# Designing a minibinder for a PIN domain-containing protein

The target is a PIN domain-containing protein from the Parcubacteria group.

Target sequence: MSATEKLLKVFLDTSALLSGLNSPLGASGLILSFFKLEKIQIVISQDVIEEAERALKNKFPLLRTALLDFLVSHPVITKKINSTELRRASSLLFTEDAPILAGALKGRVDVLVTLDKKFETMIKNKVKFEVLSPGEFLKKYKSELQS

Starting binder sequence: QYDSFYSFFLGQSDANDDYENPEDYKEIFKIMERLLDASIEDLRRSPDGNPDDRERVEELRRRFQELKDLLKRQ

Computed backbone of the complex, before any changes:
Amino acid sequence: MSATEKLLKVFLDTSALLSGLNSPLGASGLILSFFKLEKIQIVISQDVIEEAERALKNKFPLLRTALLDFLVSHPVITKKINSTELRRASSLLFTEDAPILAGALKGRVDVLVTLDKKFETMIKNKVKFEVLSPGEFLKKYKSELQS
Amino acid sequence: QYDSFYSFFLGQSDANDDYENPEDYKEIFKIMERLLDASIEDLRRSPDGNPDDRERVEELRRRFQELKDLLKRQ
Repeated sequence: MSATEKLLKVFLDTSALLSGLNSPLGASGLILSFFKLEKIQIVISQDVIEEAERALKNKFPLLRTALLDFLVSHPVITKKINSTELRRASSLLFTEDAPILAGALKGRVDVLVTLDKKFETMIKNKVKFEVLSPGEFLKKYKSELQS
Repeated sequence: QYDSFYSFFLGQSDANDDYENPEDYKEIFKIMERLLDASIEDLRRSPDGNPDDRERVEELRRRFQELKDLLKRQ
């Protein structure tokens, strides 16, 4: 067991996950490739998975298969956010995005990756972990992860 | 890499869960089952489809079944 080896723990919100599944050569797609190469851990919440499934009802068929392929590749999945965790996140962010923030807090992640610039701006200075777009993540980490 | 897999399903995850057991992941398996069923139905609806898609779905079915069998031993 390599439990003492510390891989970067990267939380993906639903937007980043779906973008990576849809565009494997895009920034989010490269992040998913680092996950498949075991260079990072990806953390998602059950809430992200449920949202992704709902979003893919009309995006047939390749993306639903790609989501299944992602899940069988063993991301770290946290349990559903409870009411106490949601209240804590809501005290930091009073919007519909609080459950996403709660998931990242629950996962004790190093980085939250999101395509939502408004969400990023609102939480960036309120949390201890980094909040980056997929492009910003690659700018900061790509060289290290490729070596 | 089996070790990473076992950590996810046997509660060796680094996630902030004080209590982990296989029942906690039951809803995730229901989602994965639905995704597999949808993928299989897509193959049936597109009989002239790419044969690589059929092989990919069959491989995913096998990997998911292996996961389910592993958890039944728990």

All structures and binding changes described here are computational predictions rather than experimental observations.

## Contacts along the binder's helices

The first variant carries F5S and V57S, and its predicted association with the target is less favorable than that of the starting design, which serves as the baseline. In helix 1, F5 rests against target H74; in helix 3, V57 grazes target T65. Neither serine holds a contact, and the binder shifts. Lost nonpolar surface may be the cost. Binder D14 also loses its salt bridge to target K9.

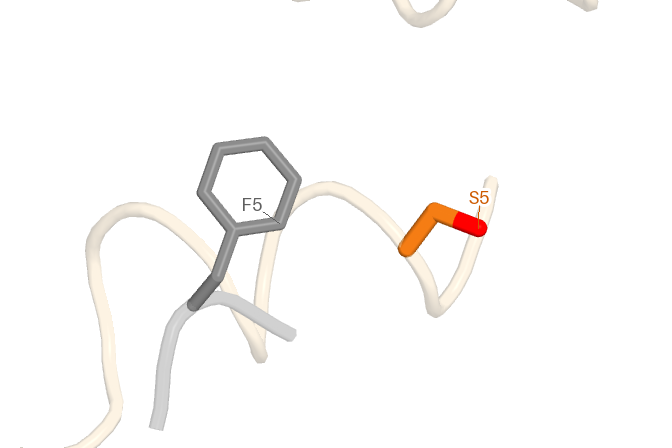
F5S, with the old binder overlaid on the new pose, the old side chain gray and the new one orange; target residues, blue in close-ups, are too distant to be drawn. Only one of the repeated predictions is pictured each time, with dashes for its possible hydrogen bonds; some don't hold up in repeat predictions, and the text doesn't count them.

Relative to the baseline, S7I with L36A lowers predicted affinity. Binder position 7 has no lasting contact as either residue. In helix 2, however, L36 packs against target L68, which alanine scarcely reaches. Thinner hydrophobic packing is the likely reason, despite new contacts from binder S39 and V57 to target T65.

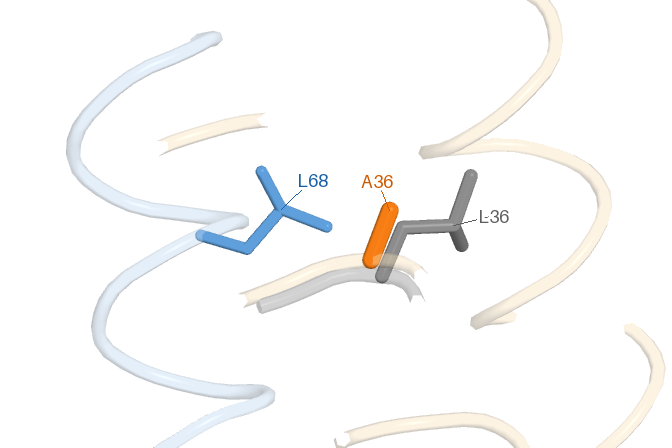
L36A beside target L68.

The computed effect of D53R with V57R on binding is negative. Both helix 3 arginines only skim the target, around L62 and T65, and neither finds an acidic partner. Binder R56 now lies near target K36, so repulsion between positive charges may contribute.

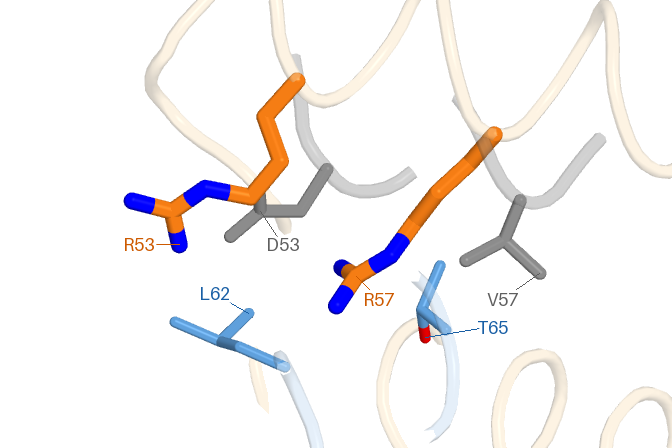
D53R and V57R near target L62 and T65.

The variant with M32P and D42E suffers a large predicted loss of affinity, and no reliable bound structure emerges. In the baseline, M32 lies against target L68, L71 and V72, while D42 contacts target P61 and forms a salt bridge with R64. Glutamate preserves the charge, but proline gives up methionine's long nonpolar side chain and a backbone hydrogen bond within helix 2. That makes M32P the likelier cause, although it is not tested alone.

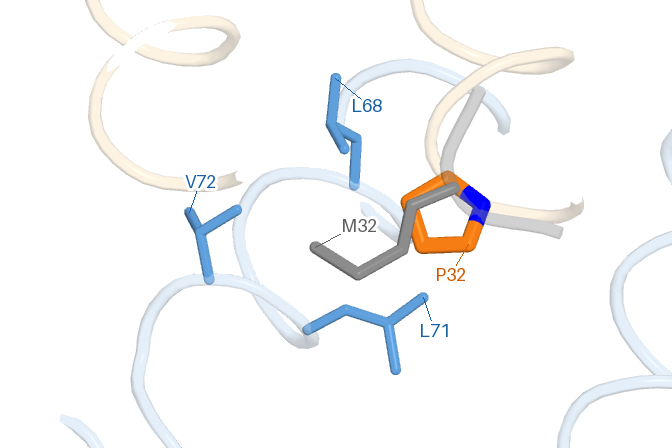
M32P with target L68, L71 and V72.

## The loop and the flanking contacts

For the binder carrying D14P and D17R, association is predicted to be disfavored relative to the baseline. Both positions lie in the loop after helix 1. Proline removes the salt bridge from D14 to target K9, and position 17 remains without a partner. The binder also shifts, perhaps because proline restricts the shapes the loop can adopt.

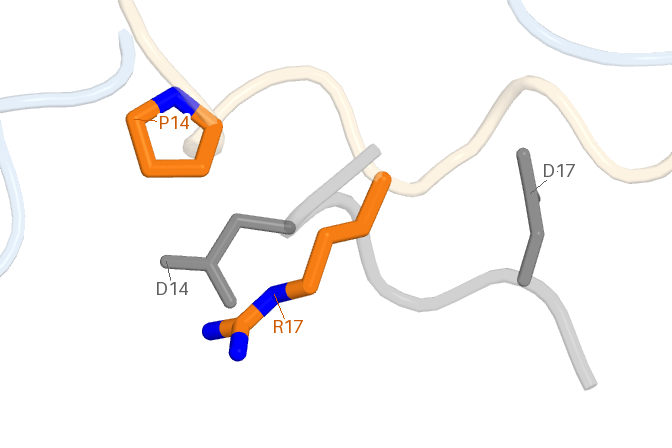
D14P and D17R, with the old binder overlaid on the new pose and no target residue near enough to draw.

Introducing R34D and R56N reduces modelled affinity. In helix 2, R34 pairs with target E53, whereas aspartate sets one negative charge beside another. In helix 3, R56 lies against target T65 and pairs with D69, whereas asparagine holds neither. New contacts with target Q46, I77 and K79 apparently fail to make up for these losses.

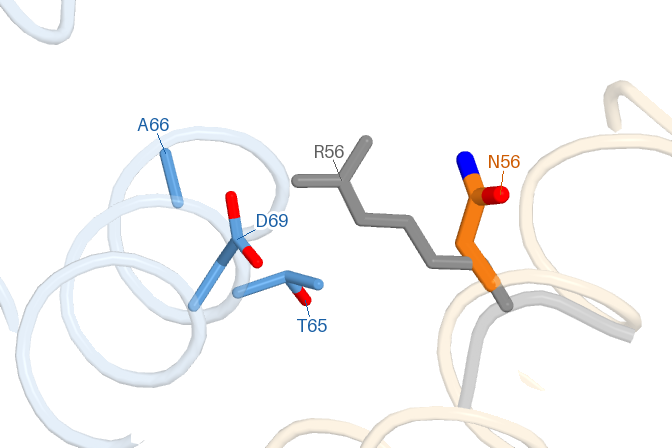
R56N near target T65, A66 and D69.

The calculation for S7L with F8W gives a negative outcome for binding. Binder position 7 again makes no lasting contact. F8 packs against target I77, but the bulkier tryptophan settles against H74 instead, and binder R63 loses its salt bridge to target D69. The larger ring may fit poorly where phenylalanine sits.

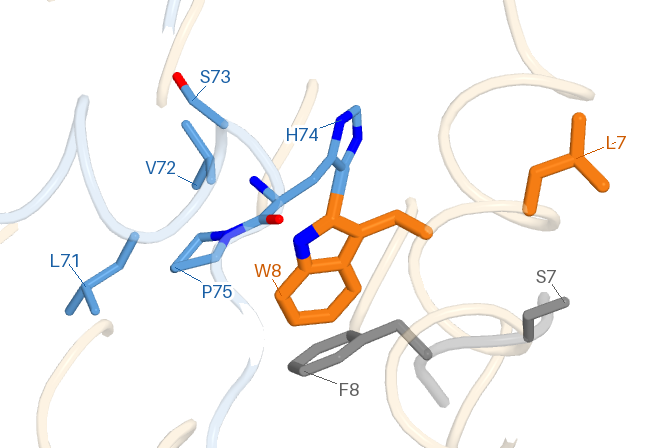
F8W and S7L, with the old binder overlaid on the new pose, near target L71 through P75.

The D17V and R56H variant shows a predicted gain in affinity and becomes the baseline. In the loop, valine lightly touches target T78, where aspartate had no partner. H56 trades arginine's salt bridge and T65 contact for a hydrogen bond and packing with target D69. Because the earlier N56 lost D69 altogether, keeping hold of this carboxylate may matter more than carrying a full positive charge. The binder shifts, however, and neither replacement can be credited alone.

Binder D42 loses contact with target P61, and the D14 salt bridge to target K9 disappears. That bridge is also absent from several earlier variants, but its loss here suggests that it is dispensable.

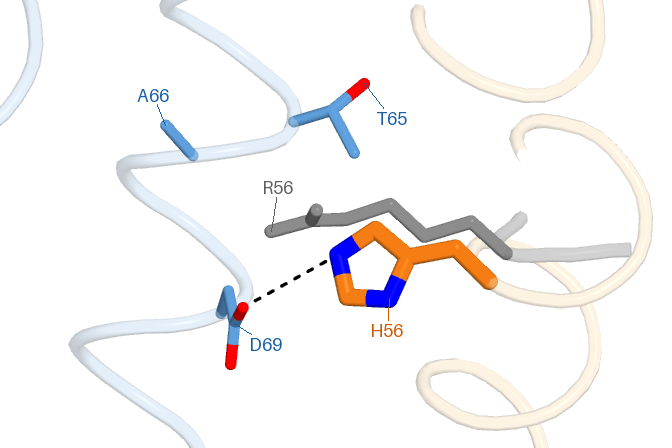
R56H near target T65, A66 and D69.

## The binding face of helix 2

With I31L and L35H, predicted association is strongly disfavored relative to the new baseline, and the binder cannot be placed with confidence. I31 normally packs against target I49, E50 and E53, and L35 against R64, L67 and L68. Leucine at 31 changes the branching but remains nonpolar. Histidine at 35 brings a polar ring to a largely greasy surface, which seems the greater disturbance.

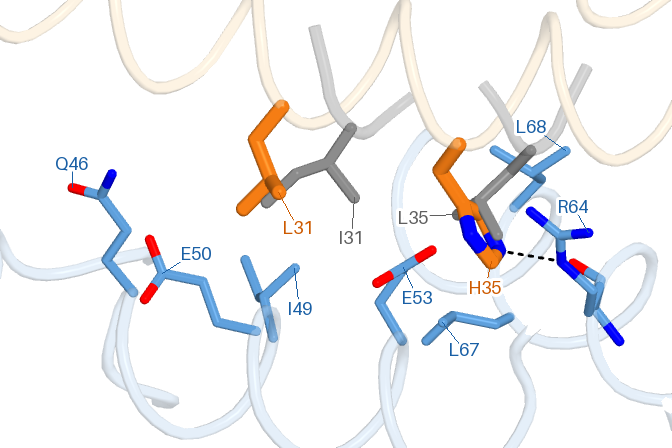
I31L and L35H with target Q46, I49, E50, E53, R64, L67 and L68.

Combining A15F and L35E sharply lowers predicted affinity, again leaving the bound arrangement uncertain. A15 is a loop residue with no lasting target contact. Glutamate at 35 could in principle pair with target R64, but it would also place a charge against L67 and L68. Both polar replacements at this position accompany large losses, suggesting a need for a hydrophobic side chain.

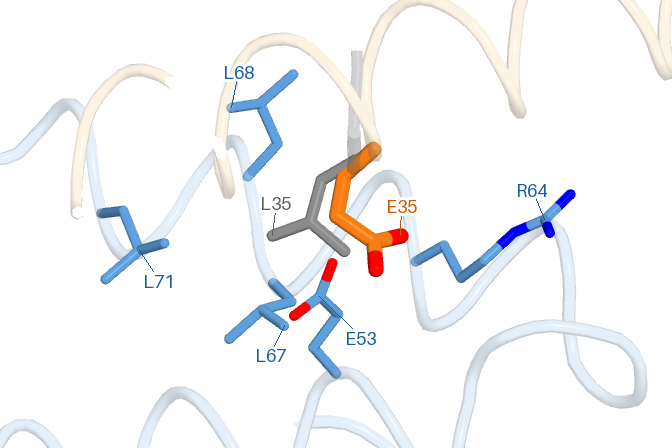
L35E among target E53, R64, L67, L68 and L71.

The computed outcome of V17D with S39H is strongly negative for binding, with no dependable model of the complex. V17D restores the original loop residue, giving up a light touch on target T78. S39H replaces a small hydroxyl that hydrogen-bonds to target T65 with a bulky ring. Since the starting design docks with D17, crowding at position 39 is the more plausible explanation.

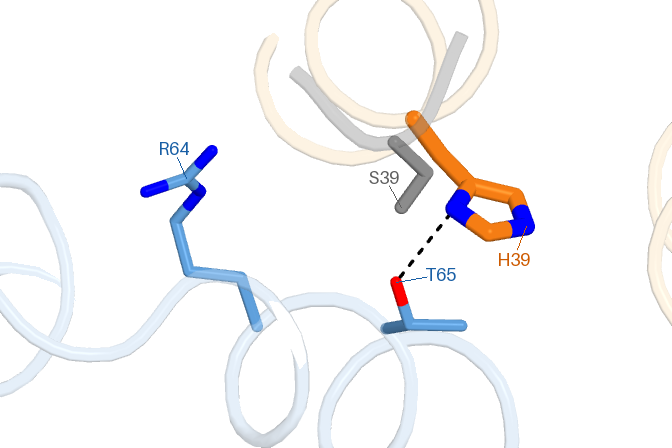
S39H beside target R64 and T65.

## The edges of the interface

The variant with G11M and R63Y shows a large predicted affinity loss. In helix 3, R63 forms a salt bridge with target D69, lies against V72, and hydrogen-bonds to S73 and the V72 backbone. Tyrosine retains none of this, and binder L60 also loses contact with target D69. In helix 1, M11 packs against target H74 where glycine only grazed V76, while binder Q12 and A15 gain contacts around target P75 and V76. These additions apparently cannot replace arginine's polar network.

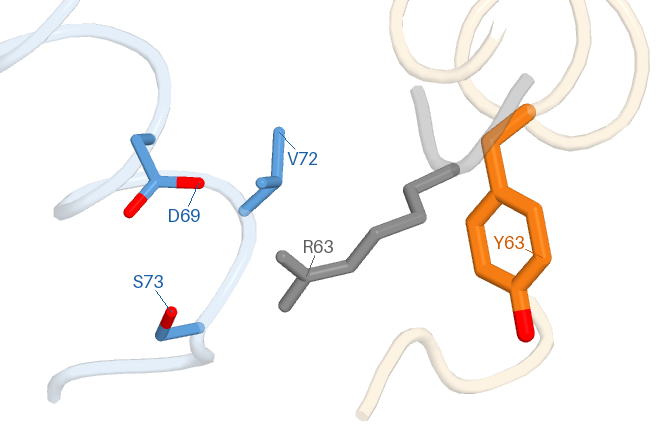
R63Y with target D69, V72 and S73.

For the binder carrying N16G and Y19A, predicted association is on par with the baseline, which is retained. In the loop, glycine gives up a faint contact with target K106, and alanine loses most of tyrosine's packing against target T78 and K79. The binder shifts, letting its D14 pair with target R108 and its D42 regain target P61. These contacts may offset the losses.

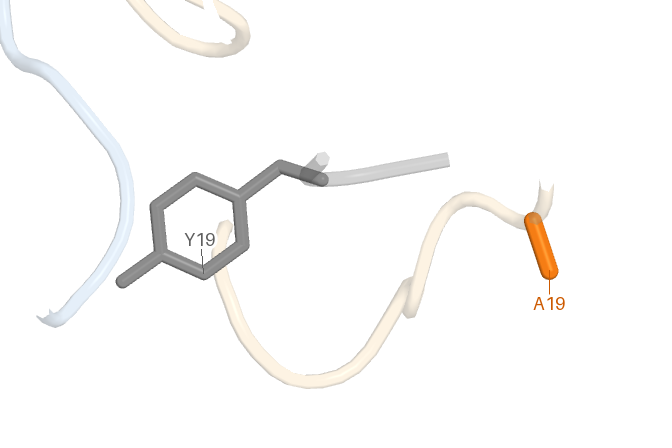
Y19A, with the old binder overlaid on the new pose and no target residue near enough to draw.

D14W with V17E keeps modelled affinity near the baseline and is not carried forward. Binder position 14 has no lasting contact before or after, and glutamate loses valine's light touch on target T78. Although the binder shifts, the loop appears tolerant of bulk and charge here. The result also cautions against crediting valine for the earlier gain.

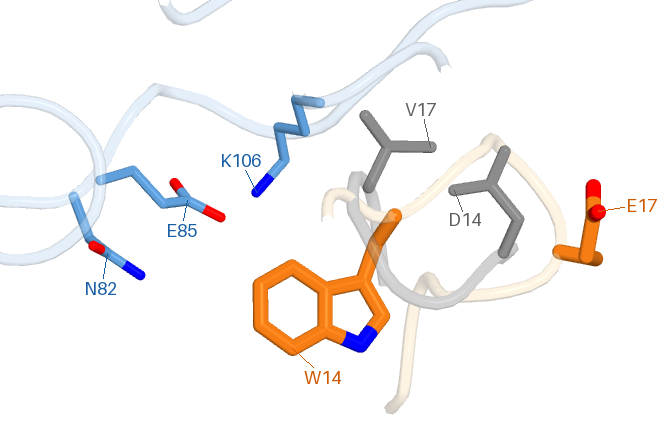
D14W and V17E, with the old binder overlaid on the new pose, near target N82, E85 and K106.

## The surface around target T65

The computed effect of E27Y with S39D on binding is strongly negative, and no trustworthy placement is found. Both lie in helix 2, where E27 only brushes target Q46 and S39 hydrogen-bonds to target T65. Aspartate is larger than serine, costly to bury and normally unable to donate a hydrogen bond. Together with the histidine variant, this suggests a tight site at 39, although tyrosine may contribute.

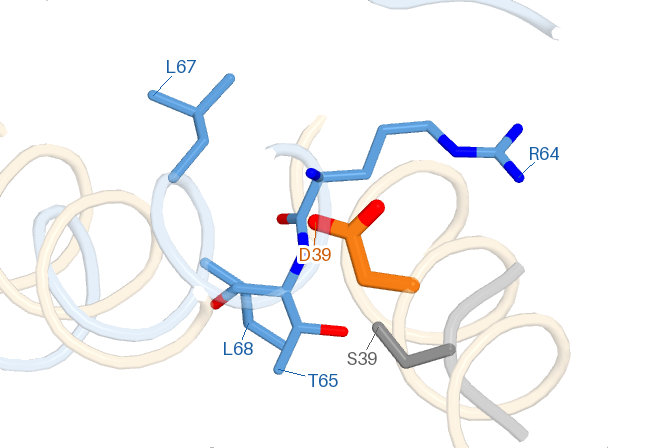
S39D, with the variant overlaid on the earlier pose, near target R64, T65, L67 and L68.

The A38G and L60V variant gives a predicted affinity gain and becomes the baseline. In helix 2, A38 packs against target R64, whereas glycine accepts a hydrogen bond from it through the backbone. In helix 3, valine preserves leucine's contacts with target L68 and D69. Binder S39 gains a hydrogen bond to the backbone of target T65, and binder H56 and V57 now pack against that threonine. The smaller residues may let both helices settle closer, though their separate contributions are unknown.

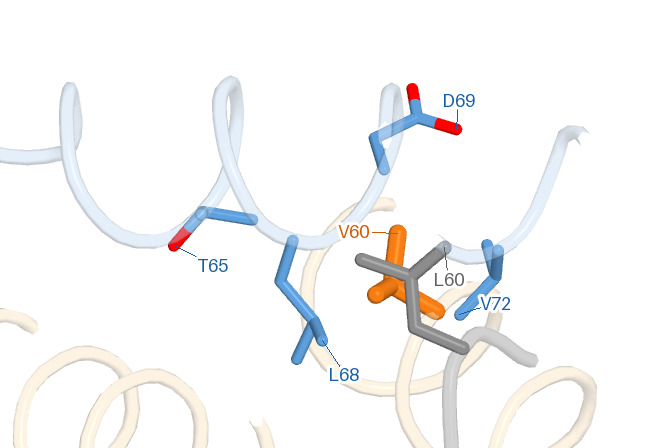
L60V with target T65, L68, D69 and V72.

## What the target asks of a binder

The best design carries D17V, A38G, R56H and L60V. It is predicted to bind better than the starting design, with a confidently modelled interface.

Final binder sequence: QYDSFYSFFLGQSDANVDYENPEDYKEIFKIMERLLDGSIEDLRRSPDGNPDDREHVEEVRRRFQELKDLLKRQ

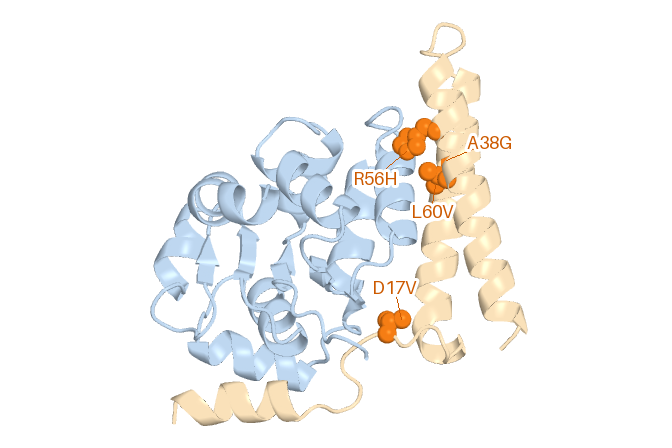
The final complex, with the target pale blue, the binder pale orange and the changed side chains shown as orange spheres.

The predictions favor a hydrophobic face on helix 2, although paired replacements leave each position's role an inference. Binder I28 and I31 cover the region around target Q46, I49 and I77, while M32, L35 and L36 gather around target L68. From helix 3, V60 and F64 extend this packing across target L68 and V72.

Around that core, the models favor complementary polar groups: binder R34 for target E53, D42 for R64, D24 for K79, and H56 and R63 for D69. Small residues suit positions 38 and 39, with serine hydrogen-bonding to target T65. The loop is more permissive; in the final model, its A15 and V17 form backbone hydrogen bonds with target K79 and I77.

The predictions argue against proline within helix 2, polar residues at 35, trimming L36, and bulk or charge at 39. They also disfavor acid opposite target E53, added arginines at binder 53 and 57, and giving up the contacts of R63.